# Mutating a nanobody against a helix-turn-helix protein

The target is a helix-turn-helix domain-containing protein from Lactobacillaceae.

Target sequence: MSDLGNKKIMAENIQRLMDSHGISRRKLATDLGFSYTTLSAWLQGETYPRIDKIEMMANYFGVSKADLVERPHKENKVAETIAAHIDDDTPEEERQQIINFIENLKKARK

Starting nanobody (VHH) binder, numbered sequentially along its chain: QVKLEESGGGLVQAGGSLRLSCAASGRTVIPLLMGWFRQTPGKERELVAAIDWIFGETHYADSVKGRFTISRDNAKSTVYLQMNSLKPEDTAVYYCAAIVLGPLRVYWGPGTQVTVSS

A model of the two together, with the target as the first chain:
Amino acid sequence: MSDLGNKKIMAENIQRLMDSHGISRRKLATDLGFSYTTLSAWLQGETYPRIDKIEMMANYFGVSKADLVERPHKENKVAETIAAHIDDDTPEEERQQIINFIENLKKARK
Amino acid sequence: QVKLEESGGGLVQAGGSLRLSCAASGRTVIPLLMGWFRQTPGKERELVAAIDWIFGETHYADSVKGRFTISRDNAKSTVYLQMNSLKPEDTAVYYCAAIVLGPLRVYWGPGTQVTVSS
């Protein structure tokens, strides 16, 4: 089912990306020019950011908008997320290197 | 476009420690995933450890888990591999690798030699 517009999923994804990048709520707000109160409402699942704010955060964290709006895949989340970025325009040699890296990642343990 | 440079390799006695560093520079300095592979002559490169920027998770080959620790700095695009309790079988060329978006691509460093003597 589509996760688009889900306040809880958005809040969890923003928090996850903040944690993985070592970025505090204050720093994120400062760097992107968000009010602290607005960002806090997003992180608490009370409100949902507009598309332009989603784009700003995606660019800031170096991810796609889908990484913010959608629920992460359940198994091998990193590998599945990276694989989702492979498209038909990816040269075959690059595709094979990405797949090889991902397959090695799946064998590794946390 | 993106350049990876390793440092910290060398010769160490068994039981010793080394710390590898890998810095990414160029067009985009925030990868989705960075880590190390290693290769001995006549064998394929094998993943040693990786850390991602998507979930912030670390990943280890069974052969190094508990002895090696991968980390990154908060300034982004630099990763470290702390290698403790080194064994002769850890001797290899260690290659930094990164998956970077825009376009999605794998980048490799030139490699750094780690030699563990008995």

All structures and binding outcomes here are computed predictions, with no experiment behind them.

## Design 1

Is the binder expected to attach better after mutating I to N at position 30 and V to T at position 106? In the starting template, I30 touches target H21, and V106 touches target Q97 and I98.

No, it is predicted to attach about as before, and the template stays. N30 still meets target H21, while T106 trades contact with target I98 for hydrogen bonds to E94, perhaps an even exchange.

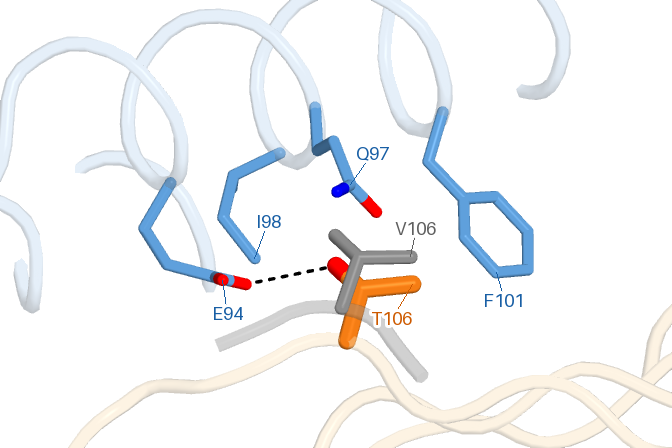
V to T at position 106, with the old side chain gray, the new one orange, and target E94, Q97, I98 and F101 blue. The close-ups each come from a single predicted structure, whose polar contacts are dashed; the text follows the consensus of the predictions, so the two can differ.

## Design 2

Is modelled binding more or less avid after A to E at position 98, I to M at 99, L to F at 101 and L to T at 104? In this CDR3 stretch, A98 grazes target F101, I99 touches target I82 and F101, L101 meets target V63 and H85, and L104 rests against target H85, I86 and I98.

Far less avid, the prediction suggests, with no reliable placement of the binder. Bringing charge and polarity to a largely hydrophobic surface may be responsible.

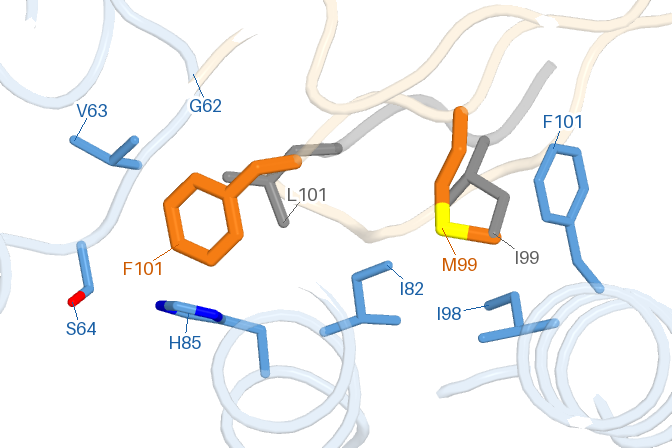
L to F at position 101 and I to M at 99, with target V63, I82, H85 and F101.

## Design 3

Is the binder predicted to hold more tightly or loosely with T to G at position 28, I to R at 30, L to T at 101 and V to A at 106? T28 has no lasting contact, I30 meets target H21, L101 target V63 and H85, and V106 target Q97 and I98.

More loosely, as modelled. R30 reaches target Y60 but sits near the like charge of target K27. T101 touches target G62, A106 keeps target Q97 and forms a backbone hydrogen bond to E94, and binder R72 loses its bond to target S20. Repulsion and smaller CDR3 side chains may outweigh new packing elsewhere.

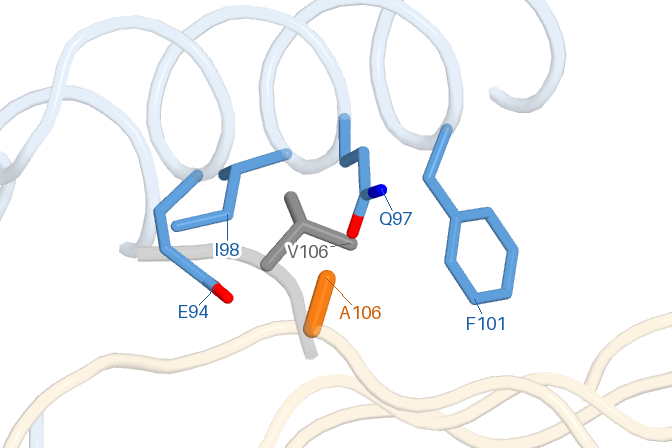
V to A at position 106, with target E94, Q97 and I98.

## Design 4

Does computed attachment improve after L to F at position 104 and V to N at 106? L104 lies against target H85, I86 and I98, and V106 against target Q97 and I98.

No, predicted attachment is far poorer, and the binding arrangement is uncertain. The rigid ring may not fit leucine's space, and asparagine may cover target I98 poorly.

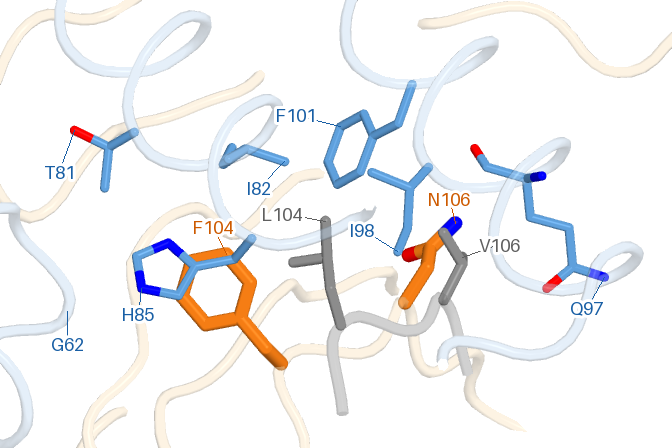
L to F at position 104 and V to N at 106, with target I82, H85, Q97 and I98.

## Design 5

Is the binder predicted to bind more or less avidly after F to I at position 55, G to D at 56, I to L at 99 and L to F at 101? F55 contacts target R16, P72, K77 and V78, and G56 brushes target S20. I99 meets target I82 and F101, and L101 target V63 and H85.

Much less avidly, by prediction, and no trustworthy complex emerges. Losing an aromatic ring and a flexible glycine could unsettle CDR2, though the CDR3 mutations may also contribute.

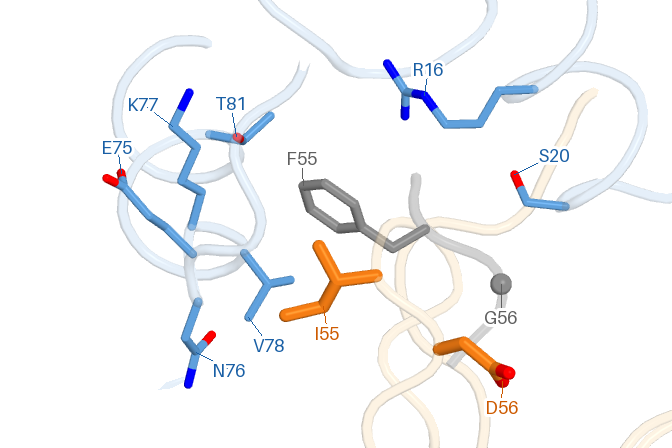
F to I at position 55 and G to D at 56, with target R16, S20, K77 and V78.

## Design 6

Is computed binding tighter or looser with G to Q at position 56 and L to R at 104? G56 only skims target S20, whereas L104 nestles against target H85, I86 and I98.

Far looser in the prediction, with no dependable new contacts to inspect. Arginine's charge would probably be costly to bury between the target's isoleucines.

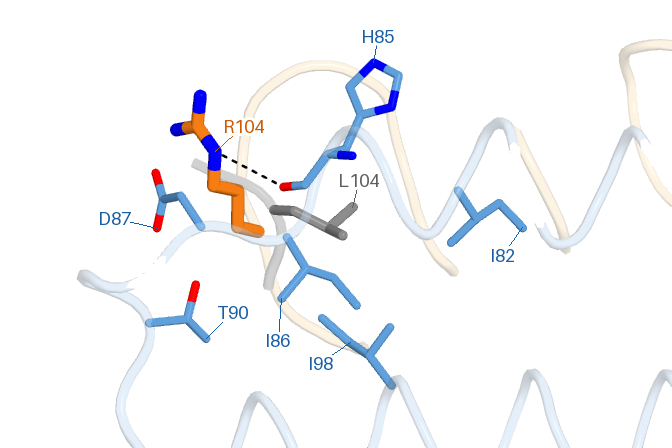
L to R at position 104, with target I82, H85, I86 and I98.

## Design 7

Is the binder predicted to attach better after A to M at position 50, F to V at 55, G to K at 56 and L to Y at 104? A50 and G56 lightly touch target L105 and S20, respectively. F55 meets target R16, P72, K77 and V78, and L104 target H85, I86 and I98.

No, it is expected to attach far less well, and its placement is unclear. Three side chains grow while position 55 shrinks, so both crowding and lost packing are plausible.

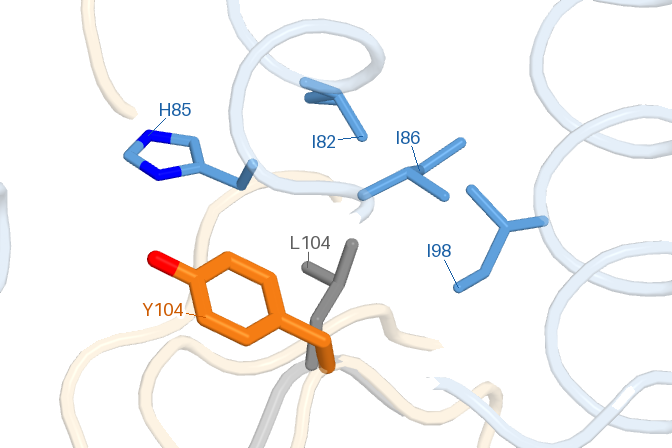
L to Y at position 104, laid onto the template's pose, with target I82, H85, I86 and I98.

## Design 8

Is predicted binding more or less avid after D to G at position 52 and T to S at 58? D52 leans on target V78, and T58 just reaches target R109 and K110.

Far less avid, as computed, without a convincing bound structure. These modest contacts hardly explain the drop, although the added glycine might make CDR2 too floppy.

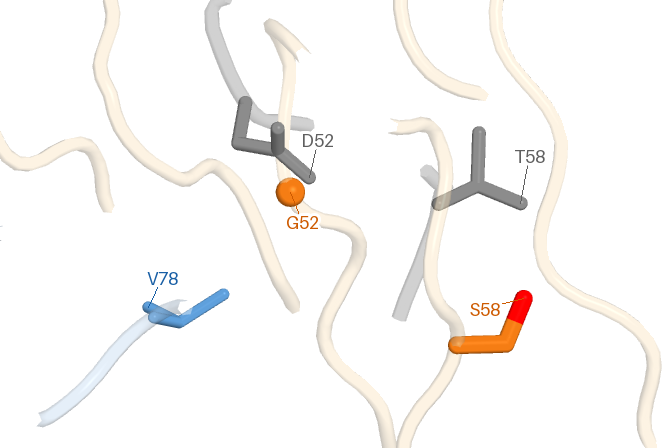
D to G at position 52 and T to S at 58, with target V78.

## Design 9

Does the modelled hold tighten or loosen with I to N at position 30, L to E at 33, I to F at 54 and L to S at 104? I30 touches target H21, and L33 target I82, F101 and L105. I54 meets target T81 and bonds through its backbone to target R16, while L104 contacts target H85, I86 and I98.

The predicted hold loosens greatly, leaving the pose in doubt. Since N30 is tolerated in design 1, suspicion falls on the others, especially the polar replacements for two interface leucines.

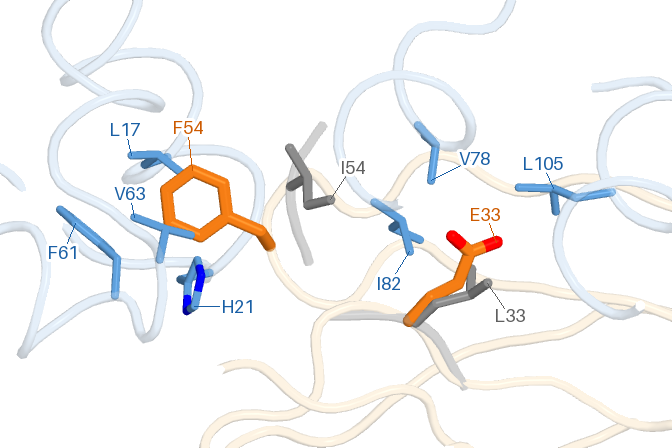
I to F at position 54 and L to E at 33, laid onto the template's pose, with target L17, V78, I82 and L105.

## Design 10

Does computed attachment improve after I to R at position 30, P to I at 31, F to Y at 55 and L to W at 101? I30 touches target H21, and P31 has no stable contact. F55 meets target R16, P72, K77 and V78, and L101 target V63 and H85.

Yes, predicted attachment is better, and this becomes the template. R30 keeps target H21 and hydrogen-bonds to the backbone of target Y60, while I31 grazes H21. Y55 retains target R16 and P72 and adds a hydrogen bond to target D67. W101 bonds to the target backbone at N59 and Y60 and spreads over F61, G62 and H85. Nearby, binder L32 gains target I82, and binder I54 swaps its bond to target R16 for packing.

Tyrosine and tryptophan each pair a broad ring with a hydrogen-bond donor, which probably suits this partly polar surface. No single mutation can take the credit.

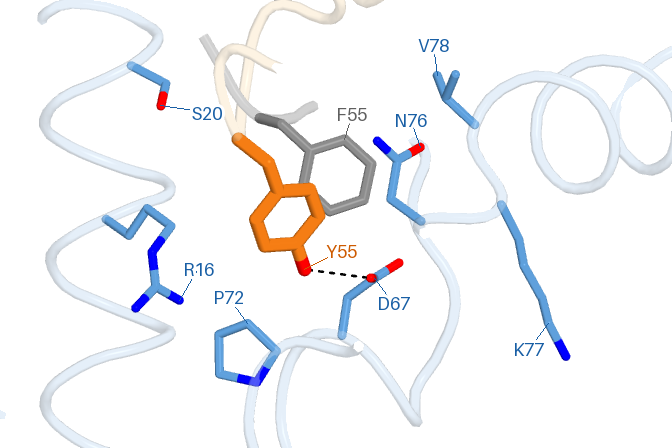
F to Y at position 55, with target R16, D67, P72 and V78.

## Design 11

Is the binder expected to bind more or less avidly after T to G at position 28 and V to L at 29? T28 makes no persistent contact, and V29 only brushes target H21.

More avidly, the prediction suggests, and both mutations join the template. G28 still lacks a steady partner and L29 still skims target H21, so their contacts do not explain the gain. CDR1 may adopt its bound shape more easily.

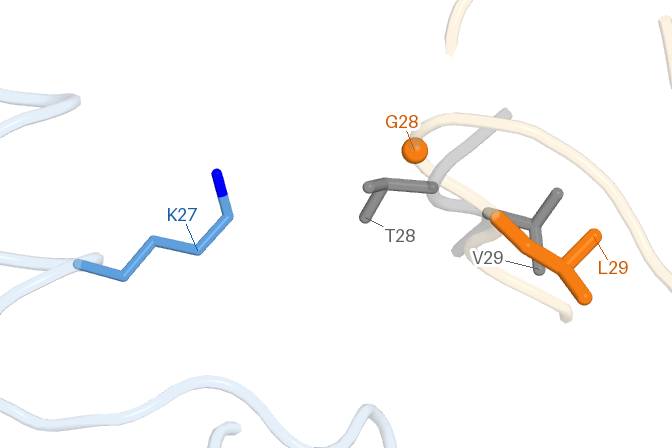
V to L at position 29 and T to G at 28, with target K27.

## Design 12

Is predicted binding tighter or looser with R to K at position 30 and L to I at 32? R30 touches target H21 and bonds to the backbone of target Y60, while L32 rests on target I82.

Much looser, as modelled. K30 loses both interactions and merely grazes target N59. I32 keeps target I82, but binder L33 loses it, and binder W53 loses its bond to target S20. Positive charge alone may not replace arginine's flat hydrogen-bonding group, though isoleucine's branching could also shift the loop.

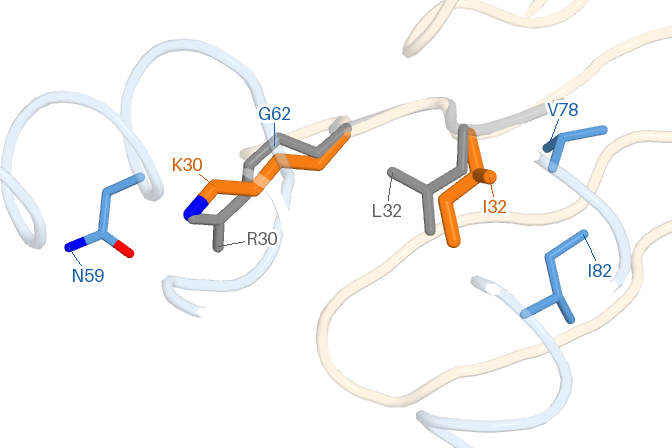
R to K at position 30 and L to I at 32, with the template laid onto the new pose beside target N59 and I82.

## Design 13

Is the binder expected to attach better after R to H at position 30 and L to V at 104? R30 engages target H21 and Y60, and L104 now sits among target I82, H85, I86 and I98.

No, computed attachment is far weaker. H30 touches target Y60 without the hydrogen bond, and V104 loses target I82. CDR2 contacts rearrange too, costing Y55 its bond to target D67. Both replacements may be too short.

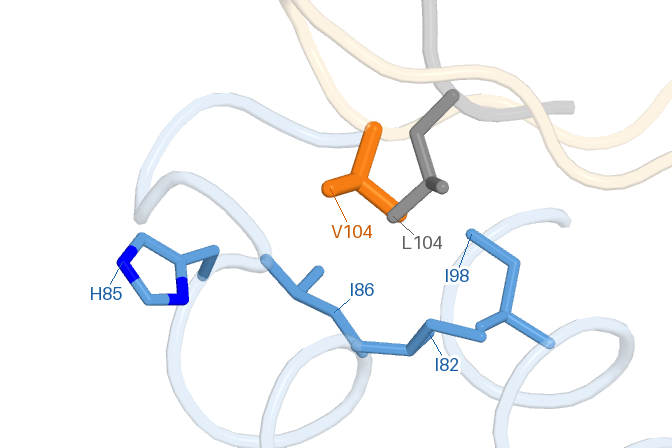
L to V at position 104, with target I82, H85, I86 and I98.

## Design 14

Is modelled binding more or less avid after R to L at position 30 and D to Q at 52? R30 lies on target H21 and bonds to target Y60, while D52 contacts target V78.

Far less avid, by prediction. L30 keeps target H21, but its side chain cannot hydrogen-bond. Q52 keeps target V78 and gains a bond to target N76. The lost Y60 bond may matter, or aspartate may help shape CDR2, as design 8 also hints.

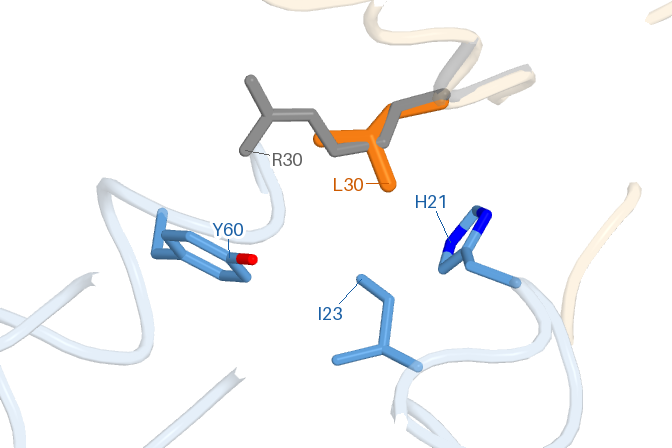
R to L at position 30, with target H21, I23 and Y60.

## Design 15

Is the binder expected to hold more tightly or loosely with W to L at position 101 and V to D at 106? W101 bonds to the target backbone at N59 and Y60 and covers F61, G62 and H85. V106 touches target Q97 and I98, and its backbone bonds to target E94.

Far more loosely, the prediction says, with no settled orientation. Leucine gives up tryptophan's hydrogen bonds, yet the starting binder finds a pose with it, so repulsion between D106 and target E94 may add to the damage.

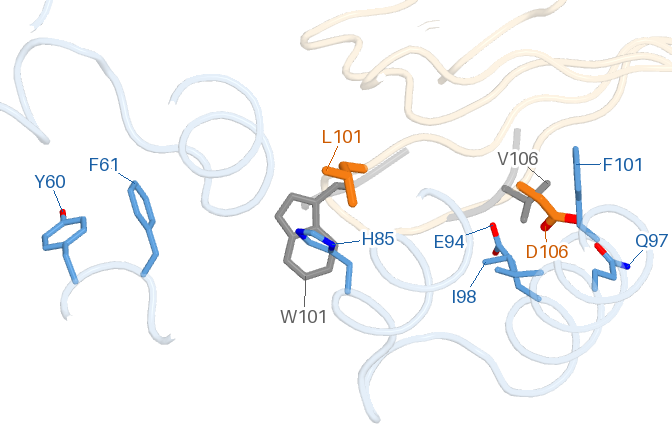
W to L at position 101 and V to D at 106, with target Y60, H85, E94 and I98.

## Design 16

Does predicted attachment improve after W to F at position 53 and W to R at 101? Both tryptophans hydrogen-bond to the target backbone, W53 at S20 and W101 at N59 and Y60. W101 also lies across target F61, G62 and H85.

No, modelled attachment is much worse. F53 has no lasting contact, and R101 only brushes target H21 and H85. Phenylalanine lacks a side-chain donor, and arginine's donors apparently need more than a flexible chain to position them at this site.

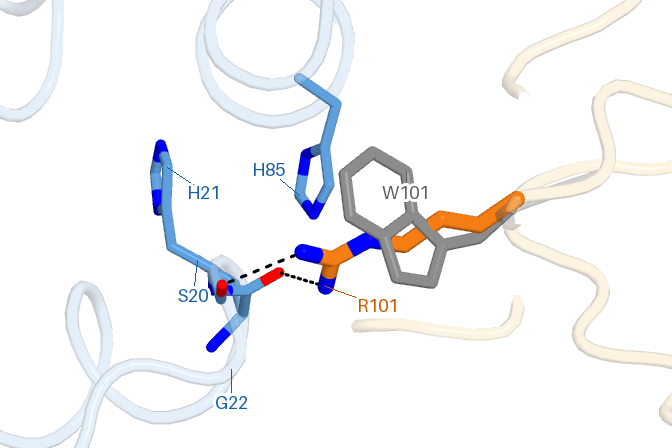
W to R at position 101, with the template laid onto the new pose beside target H21 and H85.

## Design 17

Is the binder predicted to bind more or less avidly after W to P at position 101, L to P at 104, R to M at 105 and V to A at 106? W101 spans target N59 to G62 and H85, and L104 meets target I82, H85, I86 and I98. R105 touches target E94, and V106 target E94, Q97 and I98.

Much less avidly, as computed. P101 keeps only target G62, P104 and A106 make glancing contacts, and binder W108 loses its bond to target Q97. M105 reaches target H85 and I98 and bonds through its backbone to E94, but the prolines probably distort CDR3 too much for this to compensate.

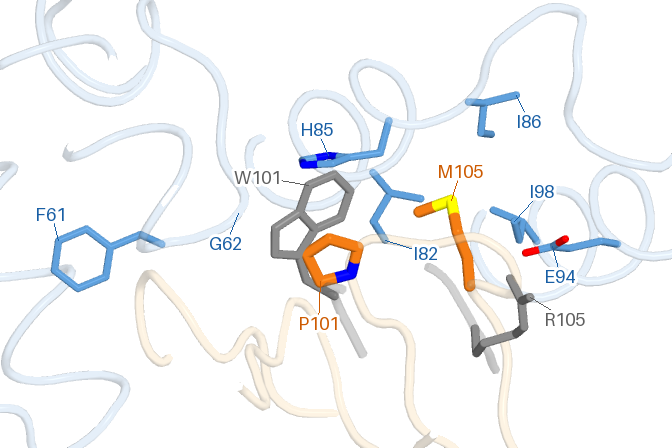
W to P at position 101 and R to M at 105, with target G62, H85, E94 and I98.

## Design 18

Is computed binding tighter or looser with E to L at position 57 and L to T at 104? E57 hydrogen-bonds to target N76, and L104 fits against target I82, H85, I86 and I98.

Far looser, by prediction, and the binder cannot be placed reliably. The pair likely sacrifices both a polar bond and hydrophobic packing.

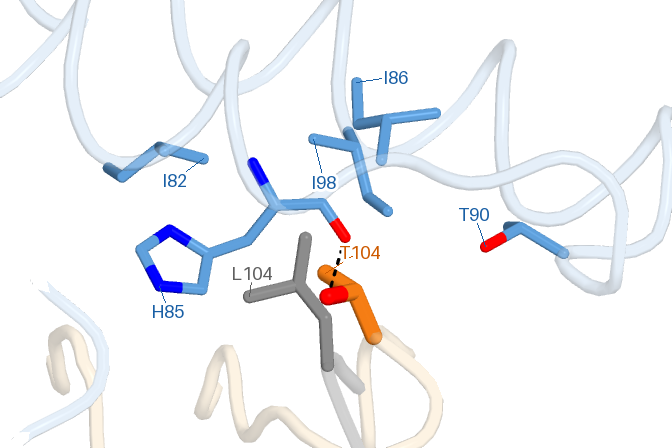
L to T at position 104, with target I82, H85, I86 and I98.

## Design 19

Is the binder expected to attach better after R to W at position 30, Y to H at 55, T to V at 58 and L to I at 104? R30 engages target H21 and Y60, while Y55 touches target R16, P72 and N76 and bonds to D67. T58 grazes target K110, and L104 meets target I82, H85, I86 and I98.

No, it is predicted to attach far less well. W30 covers target H21, I23, Y60 and F61 without the backbone bond, and H55 and V58 make only faint contacts. I104 keeps leucine's partners, so the lost interactions at positions 30 and 55 seem likelier causes.

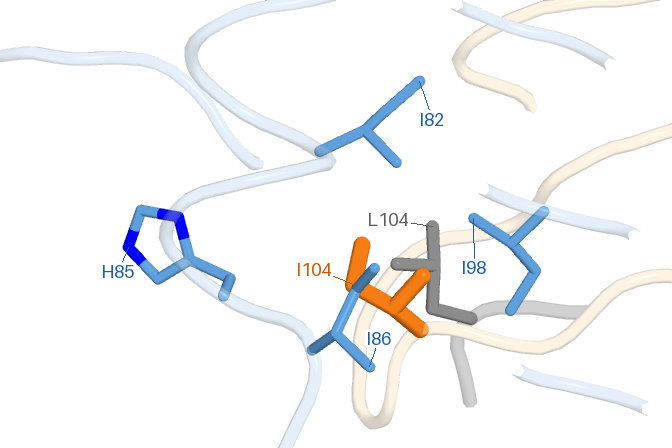
L to I at position 104, with target I82, H85, I86 and I98.

## What does this target want from a binder?

Design 11 is the best overall, with predicted binding far better than the start. It carries G28, L29, R30, I31, Y55 and W101.

Final sequence: QVKLEESGGGLVQAGGSLRLSCAASGRGLRILLMGWFRQTPGKERELVAAIDWIYGETHYADSVKGRFTISRDNAKSTVYLQMNSLKPEDTAVYYCAAIVWGPLRVYWGPGTQVTVSS

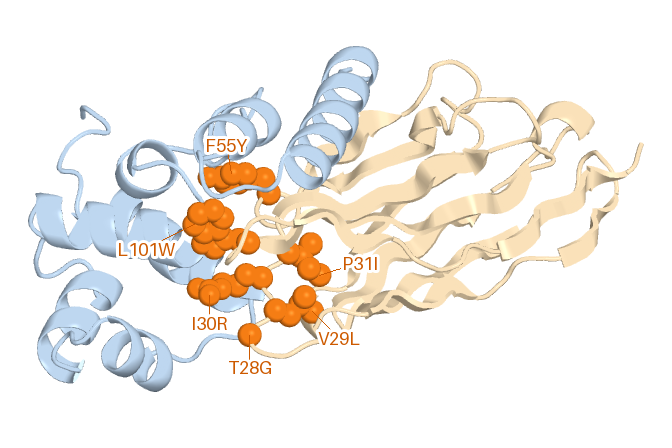
The whole final complex, with the target pale blue, the binder pale orange and side chains that differ from the start as orange spheres.

The predictions favor a hydrophobic core, with binder L32, L33, F37, I99 and L104 covering target I82, I86, I98, F101 and L105. Leucine is the safest choice at position 104, since every design replacing it fares far worse, though always alongside other mutations. Position 106 suits valine and appears to tolerate threonine.

Around that core, they favor side chains that both pack and hydrogen-bond: arginine at 30 for target H21 and Y60, tyrosine at 55 for target R16 and D67, and tryptophan at 101 for target N59 to G62. They also favor keeping binder D52, W53, G56 and E57, and pairing G28 with L29.

As far as combined mutations can show, the predictions argue against charges at binder positions 33, 104 and 106, new prolines in CDR3, and seemingly conservative swaps that remove a hydrogen bond to the target backbone.